# Shaping a minibinder for a Trm112p-like protein

The target is a Trm112p-like protein from Planctomycetota, or possibly one domain of it.

Target sequence: MSQDDLLALIQCPITQQKLVYADQTLIEEINQRIEQNDVRDQQDQRVQAPLEGGLVSADGKFLYAIRGGIPTLVADRAIALVA

Starting 65-residue minibinder: MDEELEKLKLLLLIIIIIHHLIVTDIKREMKKAGVSEDDIKKLDQIIDAVEEFLIKIYKEIKDQS

This is the structural model for those sequences.
């Protein structure tokens, strides 16, 4: 069983939708905003650590950070991807 | 063969993911029960310390490959 196989079994904790990997362009954009302190999670806490990757809900609304190969699948730490 | 190391990495990843999902459920139930936001934040600090510890172990094992 691979890590990708494990992640395929897991759903967005907010919407219960399937998760897909975020593309690198999105991660770079989010990381630039993190550097400028312009990113907040669902608890309105400032996201201070850069992302190495991410998982996005199928509706494209929520991003979950991947750091060191570990996804942070906590609803309160999700990053909303507004339009 | 490093097959046992790969199984350990996967097991730790599963534990961390379960920890994250349980945290979401626990906080949701505490809010429903009327637990104060201040008490939820105190518990959240303990949960974060456990997460940080698990992540540190996972990274150390991952680097041993």
């Amino acid at each position: 069983m691979s890590q990708d196989d494990l992640l395929a079994l897991i759903q967005c904790p907010i919407t219960q939708q399937k998760l897909v990997y975020a593309d690198q362009t999105l991660i770079e954009e989010i990381n630039q905003r993190i550097e400028q302190n312009d990113v907040r999670d669902q608890q309105d806490q400032r996201v201070q650590a850069p992302l190495e990757g991410g998982l996005v809900s199928a509706d494209g609304k929520f991003l979950y950070a991947i750091r060191g190969g570990i996804p942070t699948l906590v609803a309160d730490r999700a990053i909303a991807l507004v339009a | 063969m490093d097959e046992e190391l790969e199984k350990l990495k996967l097991l730790l990843l599963i534990i961390i993911i379960i920890h994250h999902l349980i945290v979401t459920d626990i906080k949701r139930e505490m809010k429903k029960a009327g637990v104060s936001e201040d008490d939820i934040k105190k518990l959240d600090q303990i949960i974060d310390a456990v997460e940080e510890f698990l992540i540190k172990i996972y990274k150390e094992i991952k680097d041993q490959s």

The target's site includes a helix bearing Leu6, a loop from Gly68 to Val74, and the charged Asp76 and Arg77. The binder meets it with two helices. Every structure and every effect on binding here is a computational judgement, not a measurement.

Each step makes one or more swaps in the binder, starting from the best design so far.

## Step 1: K31H

Q: Is the K31H variant predicted to be the better binder here?

A: No, it is predicted to be comparable and is not kept. Lys31, on the binder's first helix, only grazes target Gln43, and histidine finds no steady partner, so little appears to be lost.

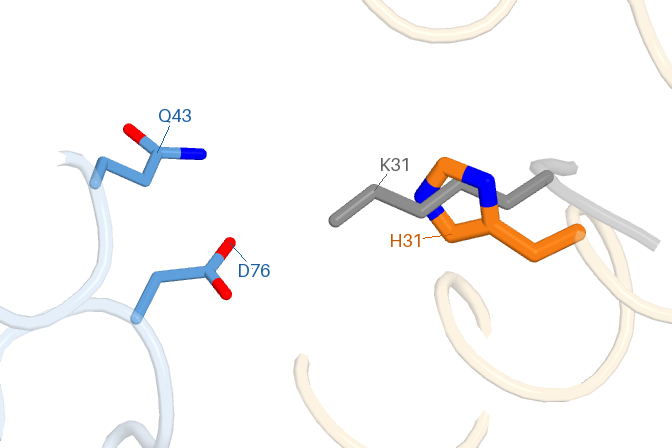
K31H near target Gln43 and Asp76, with the old side chain gray, the new one orange and target residues blue. Each close-up shows one of several predicted models, with close polar atoms joined by dashes; some don't hold up in repeat predictions, and the text doesn't count them.

## Step 2: L10E, T24N, K59H and S65A

Q: Is the interaction likely to be reinforced by L10E, T24N, K59H and S65A?

A: Yes, likely reinforced, and all four carry forward. On the binder's first helix, Thr24 hydrogen-bonds to the backbone of target Ala75. Asparagine, whose amide can both donate and accept, keeps that bond, adds one to the backbone of target Leu73 and rests against target Pro13.

Binder Glu10 adds a hydrogen bond to the backbone of target Met1. On the second helix, His59 meets target Gly68 as Lys62 loses its bond there, while the binder's terminal Ala65 stays free. No swap can be credited alone.

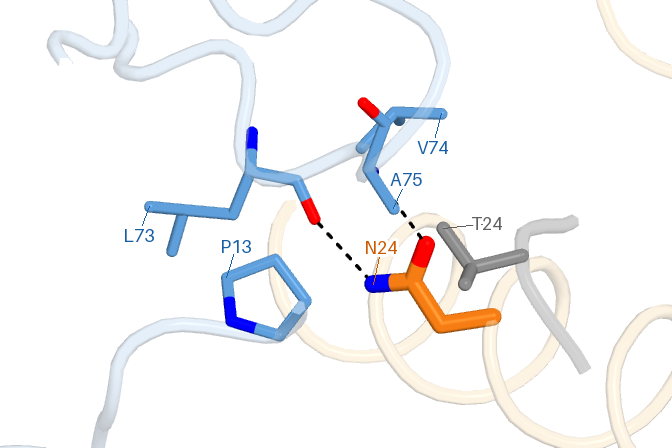
T24N beside target Pro13, Leu73, Val74 and Ala75.

## Step 3: I17F and Y58T

Q: Are I17F and Y58T likely to make the binder stickier toward the target?

A: No, likely far less sticky, and both are dropped. Binder Ile17 nestles against target Pro71 and Leu73, and binder Tyr58 covers target Ile70. The variant cannot be placed reliably. Phenylalanine may crowd the first spot, or threonine may underfill the second.

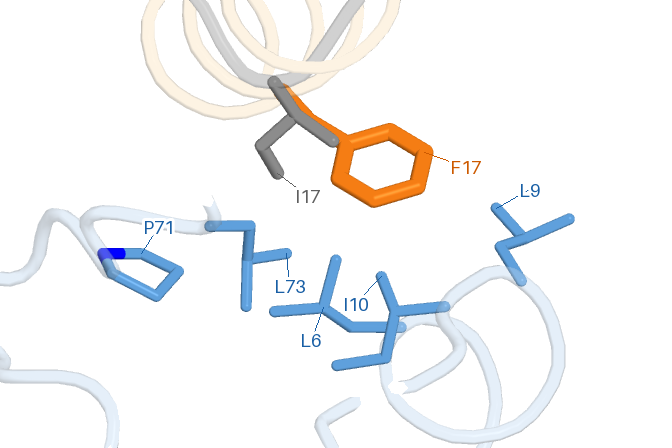
I17F among target Leu6, Leu9, Ile10, Pro71 and Leu73.

## Step 4: K31R

Q: What's the likely effect of K31R?

A: Likely a gain in binding, making this the best design so far. Where binder Lys31 has no lasting contact, arginine forms a salt bridge with target Asp76. Both side chains are positive, so arginine's longer reach and broad guanidinium group probably make the difference.

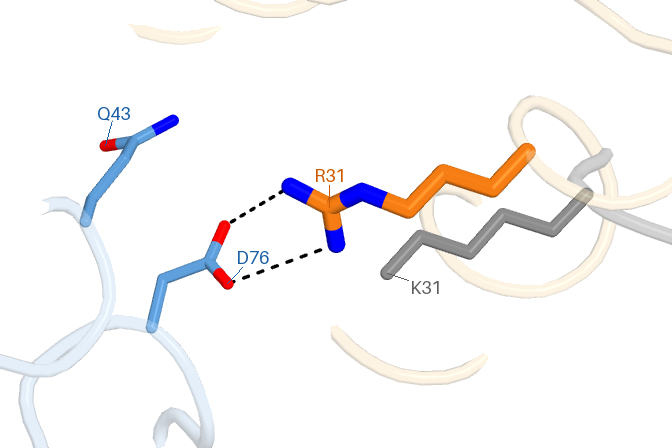
K31R with target Gln43 and Asp76.

## Step 5: L13F and R31F

Q: With L13F and R31F, would you expect a stronger or weaker binder?

A: Weaker, by prediction, so neither stays. Leu13, on the binder's first helix, touches target Ile70, whereas phenylalanine spreads across target Gln3, Leu6, Leu7 and Pro71. Binder Phe31, however, gives up the bridge to target Asp76, a loss that may outweigh any benefit from the wider packing.

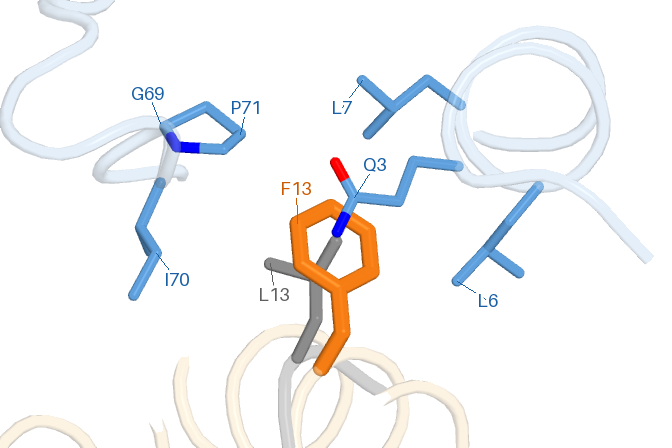
L13F among target Gln3, Leu6, Leu7, Gly69, Ile70 and Pro71.

## Step 6: N24L and E37T

Q: How do N24L and E37T alter the way the binder recognises the target?

A: Predicted recognition worsens sharply, and the pair is discarded. No trustworthy arrangement of the complex emerges. Leucine's side chain cannot make binder Asn24's hydrogen bonds to the target backbone, a likelier cause than changing binder Glu37, which merely brushes target Gln43.

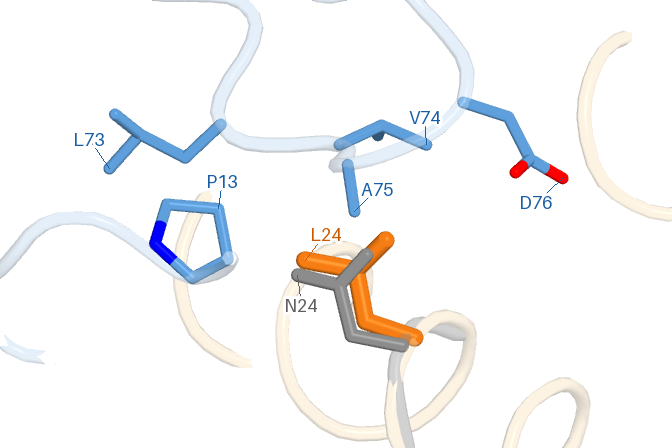
N24L, laid onto the earlier design's pose, with target Pro13, Leu73, Val74, Ala75 and Asp76.

## Step 7: L13N and R31H

Q: Is the variant with L13N and R31H predicted to be the better binder?

A: No, it is predicted to be far worse and is set aside. Its placement is uncertain, but both swaps could hurt. Polar asparagine is a poor substitute for leucine against target Ile70, and short, mostly neutral histidine is unlikely to bridge to target Asp76.

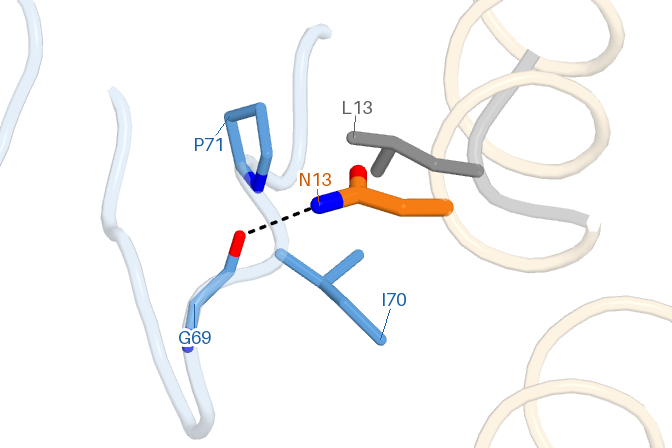
L13N near target Gly69, Ile70 and Pro71.

## Step 8: D44R and Y58Q

Q: Is the interaction likely to be reinforced by D44R and Y58Q?

A: No, likely undermined, so neither is kept. Asp44, on the binder's second helix, hydrogen-bonds to target Gln43 and pairs with target Arg77. Arginine keeps the hydrogen bond and bridges to target Asp41, but sets positive charge beside Arg77.

Binder Gln58 still touches target Ile70, while binder His59 leaves target Gly68. Charge repulsion or the missing aromatic ring could be responsible.

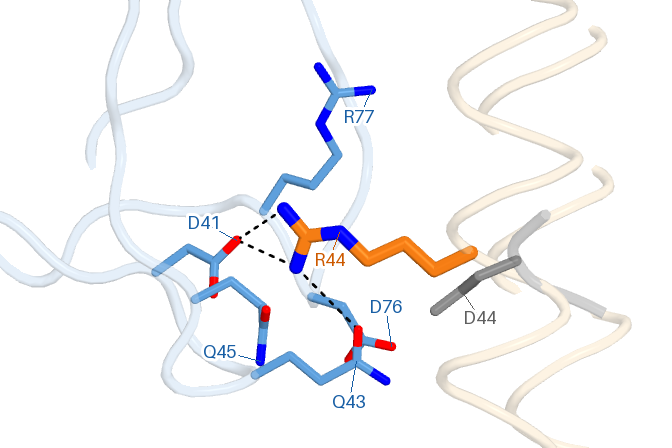
D44R with target Asp41, Gln43, Gln45, Asp76 and Arg77.

## Step 9: V23P and D44L

Q: Are V23P and D44L likely to make the binder stickier?

A: No, likely less sticky, and both are dropped. The binder docks differently, losing Val23's faint touch on target Val74 and Asp44's links to target Gln43 and Arg77. Proline, lacking a backbone amide hydrogen, may also distort the first helix.

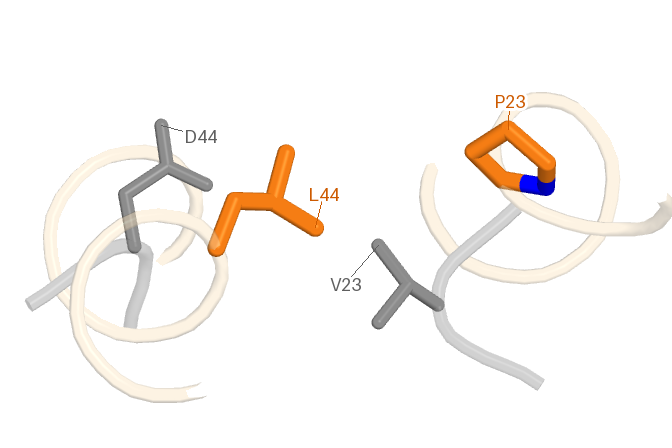
D44L and V23P, with the old binder laid onto the new pose.

## Step 10: E10K, L13N, D44S and H59A

Q: What's the likely effect of E10K, L13N, D44S and H59A?

A: Likely a large loss in binding, so none carries forward. The swaps replace the side chains meeting target Met1, Ile70, Gln43, Arg77 and Gly68, across both binder helices. With no dependable model of the new complex, the cause stays unresolved.

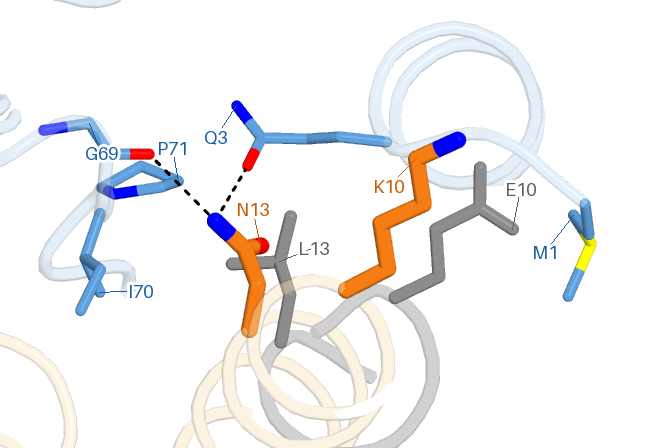
L13N and E10K near target Met1, Gln3, Gly69, Ile70 and Pro71.

## Step 11: R31F and K62Y

Q: Would you call the binder stronger or weaker after R31F and K62Y?

A: It is predicted to be weaker, and the best design so far stands. Binder Phe31 again forfeits the bridge to target Asp76. Binder Lys62 only skims target Gly68, and tyrosine there offers no steady contact in compensation.

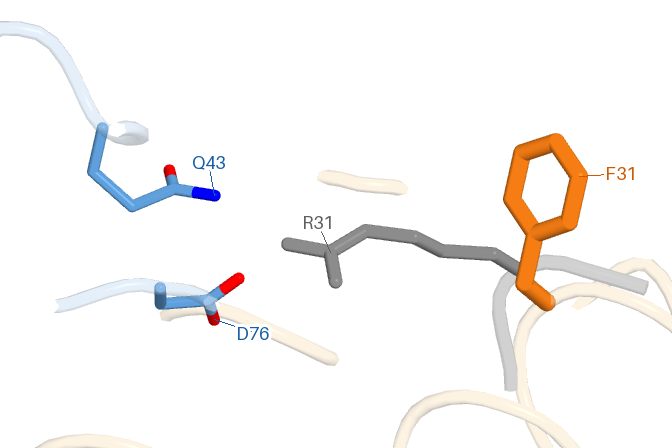
R31F beside target Gln43 and Asp76.

## Step 12: L13W and I55T

Q: How do L13W and I55T alter recognition of the target?

A: Predicted recognition improves, and both swaps stay. Binder Trp13 trades leucine's contact with target Ile70 for target Gln3, Leu6, Leu7 and Pro71. Unlike phenylalanine, it has a ring NH to donate, and it hydrogen-bonds to the backbone of target Gly69.

On the binder's second helix, Thr55 retains isoleucine's contact with target Ile70. Binder Leu21 now meets target Ile10. Tryptophan is the plausible driver, though it is not tested alone.

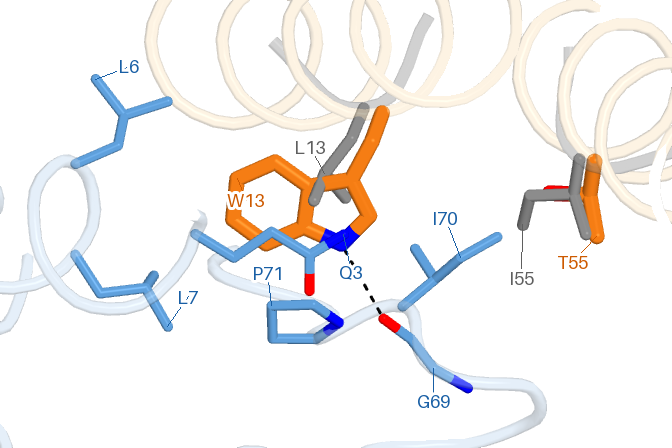
L13W and I55T with target Gln3, Leu6, Leu7, Gly69, Ile70 and Pro71.

## Step 13: I16M and I17A

Q: Are I16M and I17A predicted to give the better binder?

A: No, the prediction is far worse, and both are discarded. Binder Met16 still lies against target Ile70, but binder Ala17 loses target Pro71 and scarcely reaches target Leu73. Binder Trp13 and Thr55 also shed contacts, suggesting that a hollow at the centre loosens the surrounding fit.

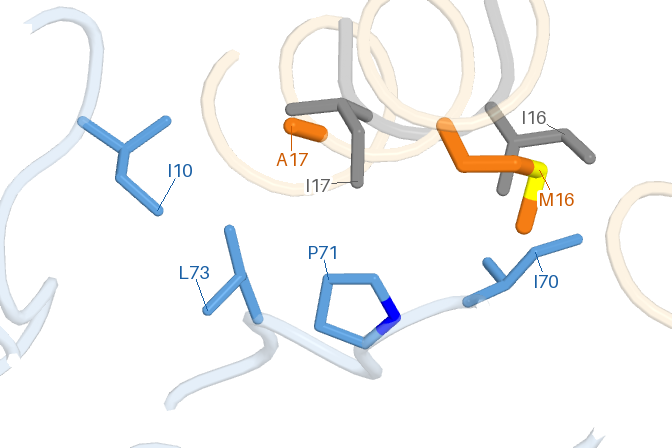
I17A and I16M beside target Ile10, Ile70, Pro71 and Leu73.

## Step 14: R31F

Q: Is the interaction likely to be reinforced by R31F alone?

A: No, likely severely undermined, so arginine stays. The bridge to target Asp76 disappears and the binder shifts, its Ile16 and Ile17 leaving the target loop as its Lys9 and Leu12 move in. The bridge may therefore help hold the helix in register.

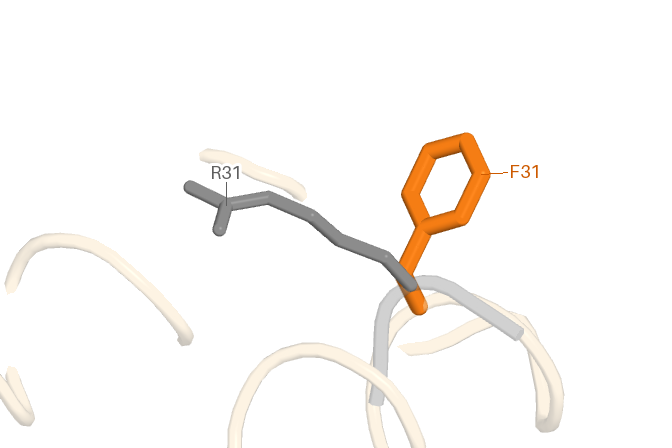
R31F, with the old binder laid onto the new pose.

## Step 15: E37P

Q: Is E37P likely to make the binder stickier?

A: No, binding is likely unchanged, and the swap is not kept. Binder Glu37's glancing contact with target Gln43 goes, while binder Arg28 gains a hydrogen bond to the backbone of target Pro13. Proline is probably tolerated because it sits near the start of the second helix.

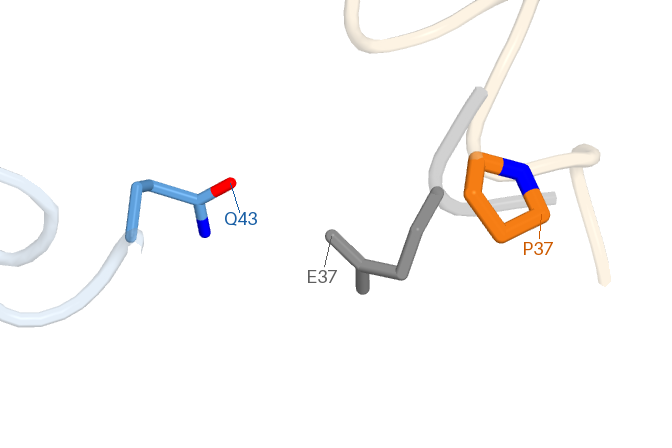
E37P near target Gln43.

## Step 16: E6L and K9A

Q: What's the likely effect of E6L and K9A?

A: Likely a gain in binding, and both carry forward. These positions, early in the binder's first helix, have no steady target partner before or after, so contacts do not explain the result. Leucine and alanine favor helices and might steady this stretch.

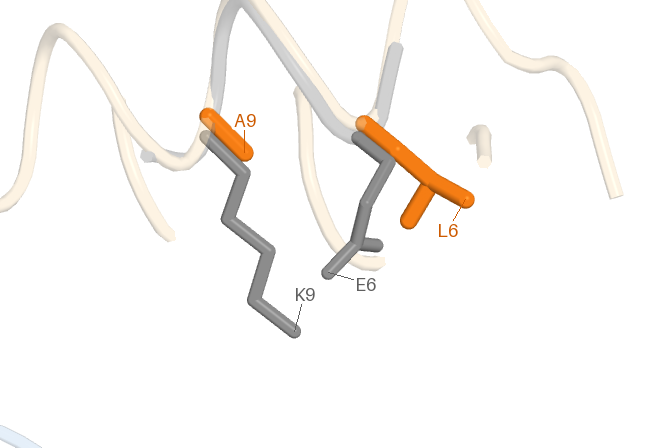
E6L and K9A on the binder.

## Step 17: I14V and I17V

Q: With I14V and I17V, would you expect a stronger or weaker binder?

A: Weaker, by prediction, so both isoleucines remain. Binder Val14 still meets target Leu6, while binder Val17 keeps target Pro71 but loses target Leu73. One carbon shorter, valine may fill this hydrophobic surface less completely.

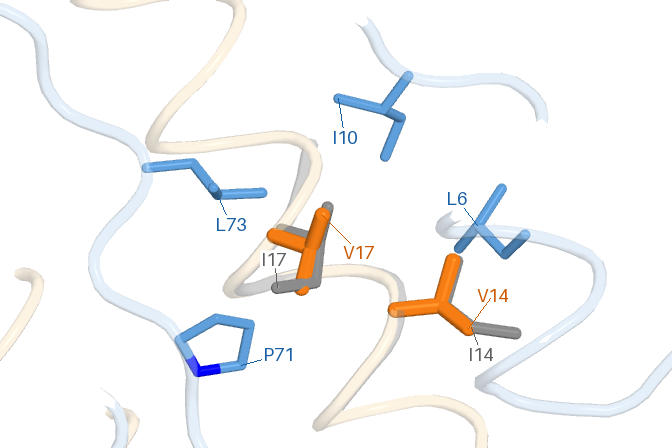
I17V and I14V with target Leu6, Ile10, Pro71 and Leu73.

## The resulting design

The overall best comes from step 16 and carries E6L, K9A, L10E, L13W, T24N, K31R, I55T, K59H and S65A. It is predicted to bind far better than the starting design, with a confidently modelled interface.

Final sequence: MDEELLKLAELLWIIIIIHHLIVNDIKREMRKAGVSEDDIKKLDQIIDAVEEFLTKIYHEIKDQA

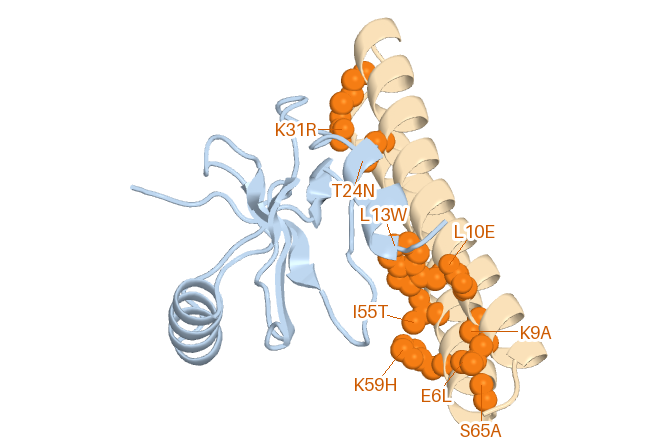
The final complex, with the target pale blue, the binder pale orange and side chains that differ from the start as orange spheres.

## What this target wants from a binder

The predictions favor a first helix that is hydrophobic where it meets the target's Leu6, Ile10, Ile70, Pro71 and Leu73. Binder Trp13 supplies a broad ring with a hydrogen-bond donor, and Ile14, Ile16, Ile17 and Leu21 supply aliphatic bulk. Isoleucine looks best sized for position 17, although its replacements all come with other swaps. From the second helix, Thr55 and Tyr58 cover target Ile70, and His59 meets target Gly68.

Further along, the favored chemistry turns polar. Binder His20 and Asn24 hydrogen-bond to the target backbone at Pro71, Leu73 and Ala75, while binder Lys27 and Arg31 pair with target Asp76. Arginine at 31 has the firmest support, since single swaps test both its arrival and its removal.

The predictions argue most clearly against losing that arginine. Less directly, they warn against resizing binder Ile17, placing a small polar residue at 13, making 24 hydrophobic, putting proline mid-helix, or bringing positive charge close to target Arg77.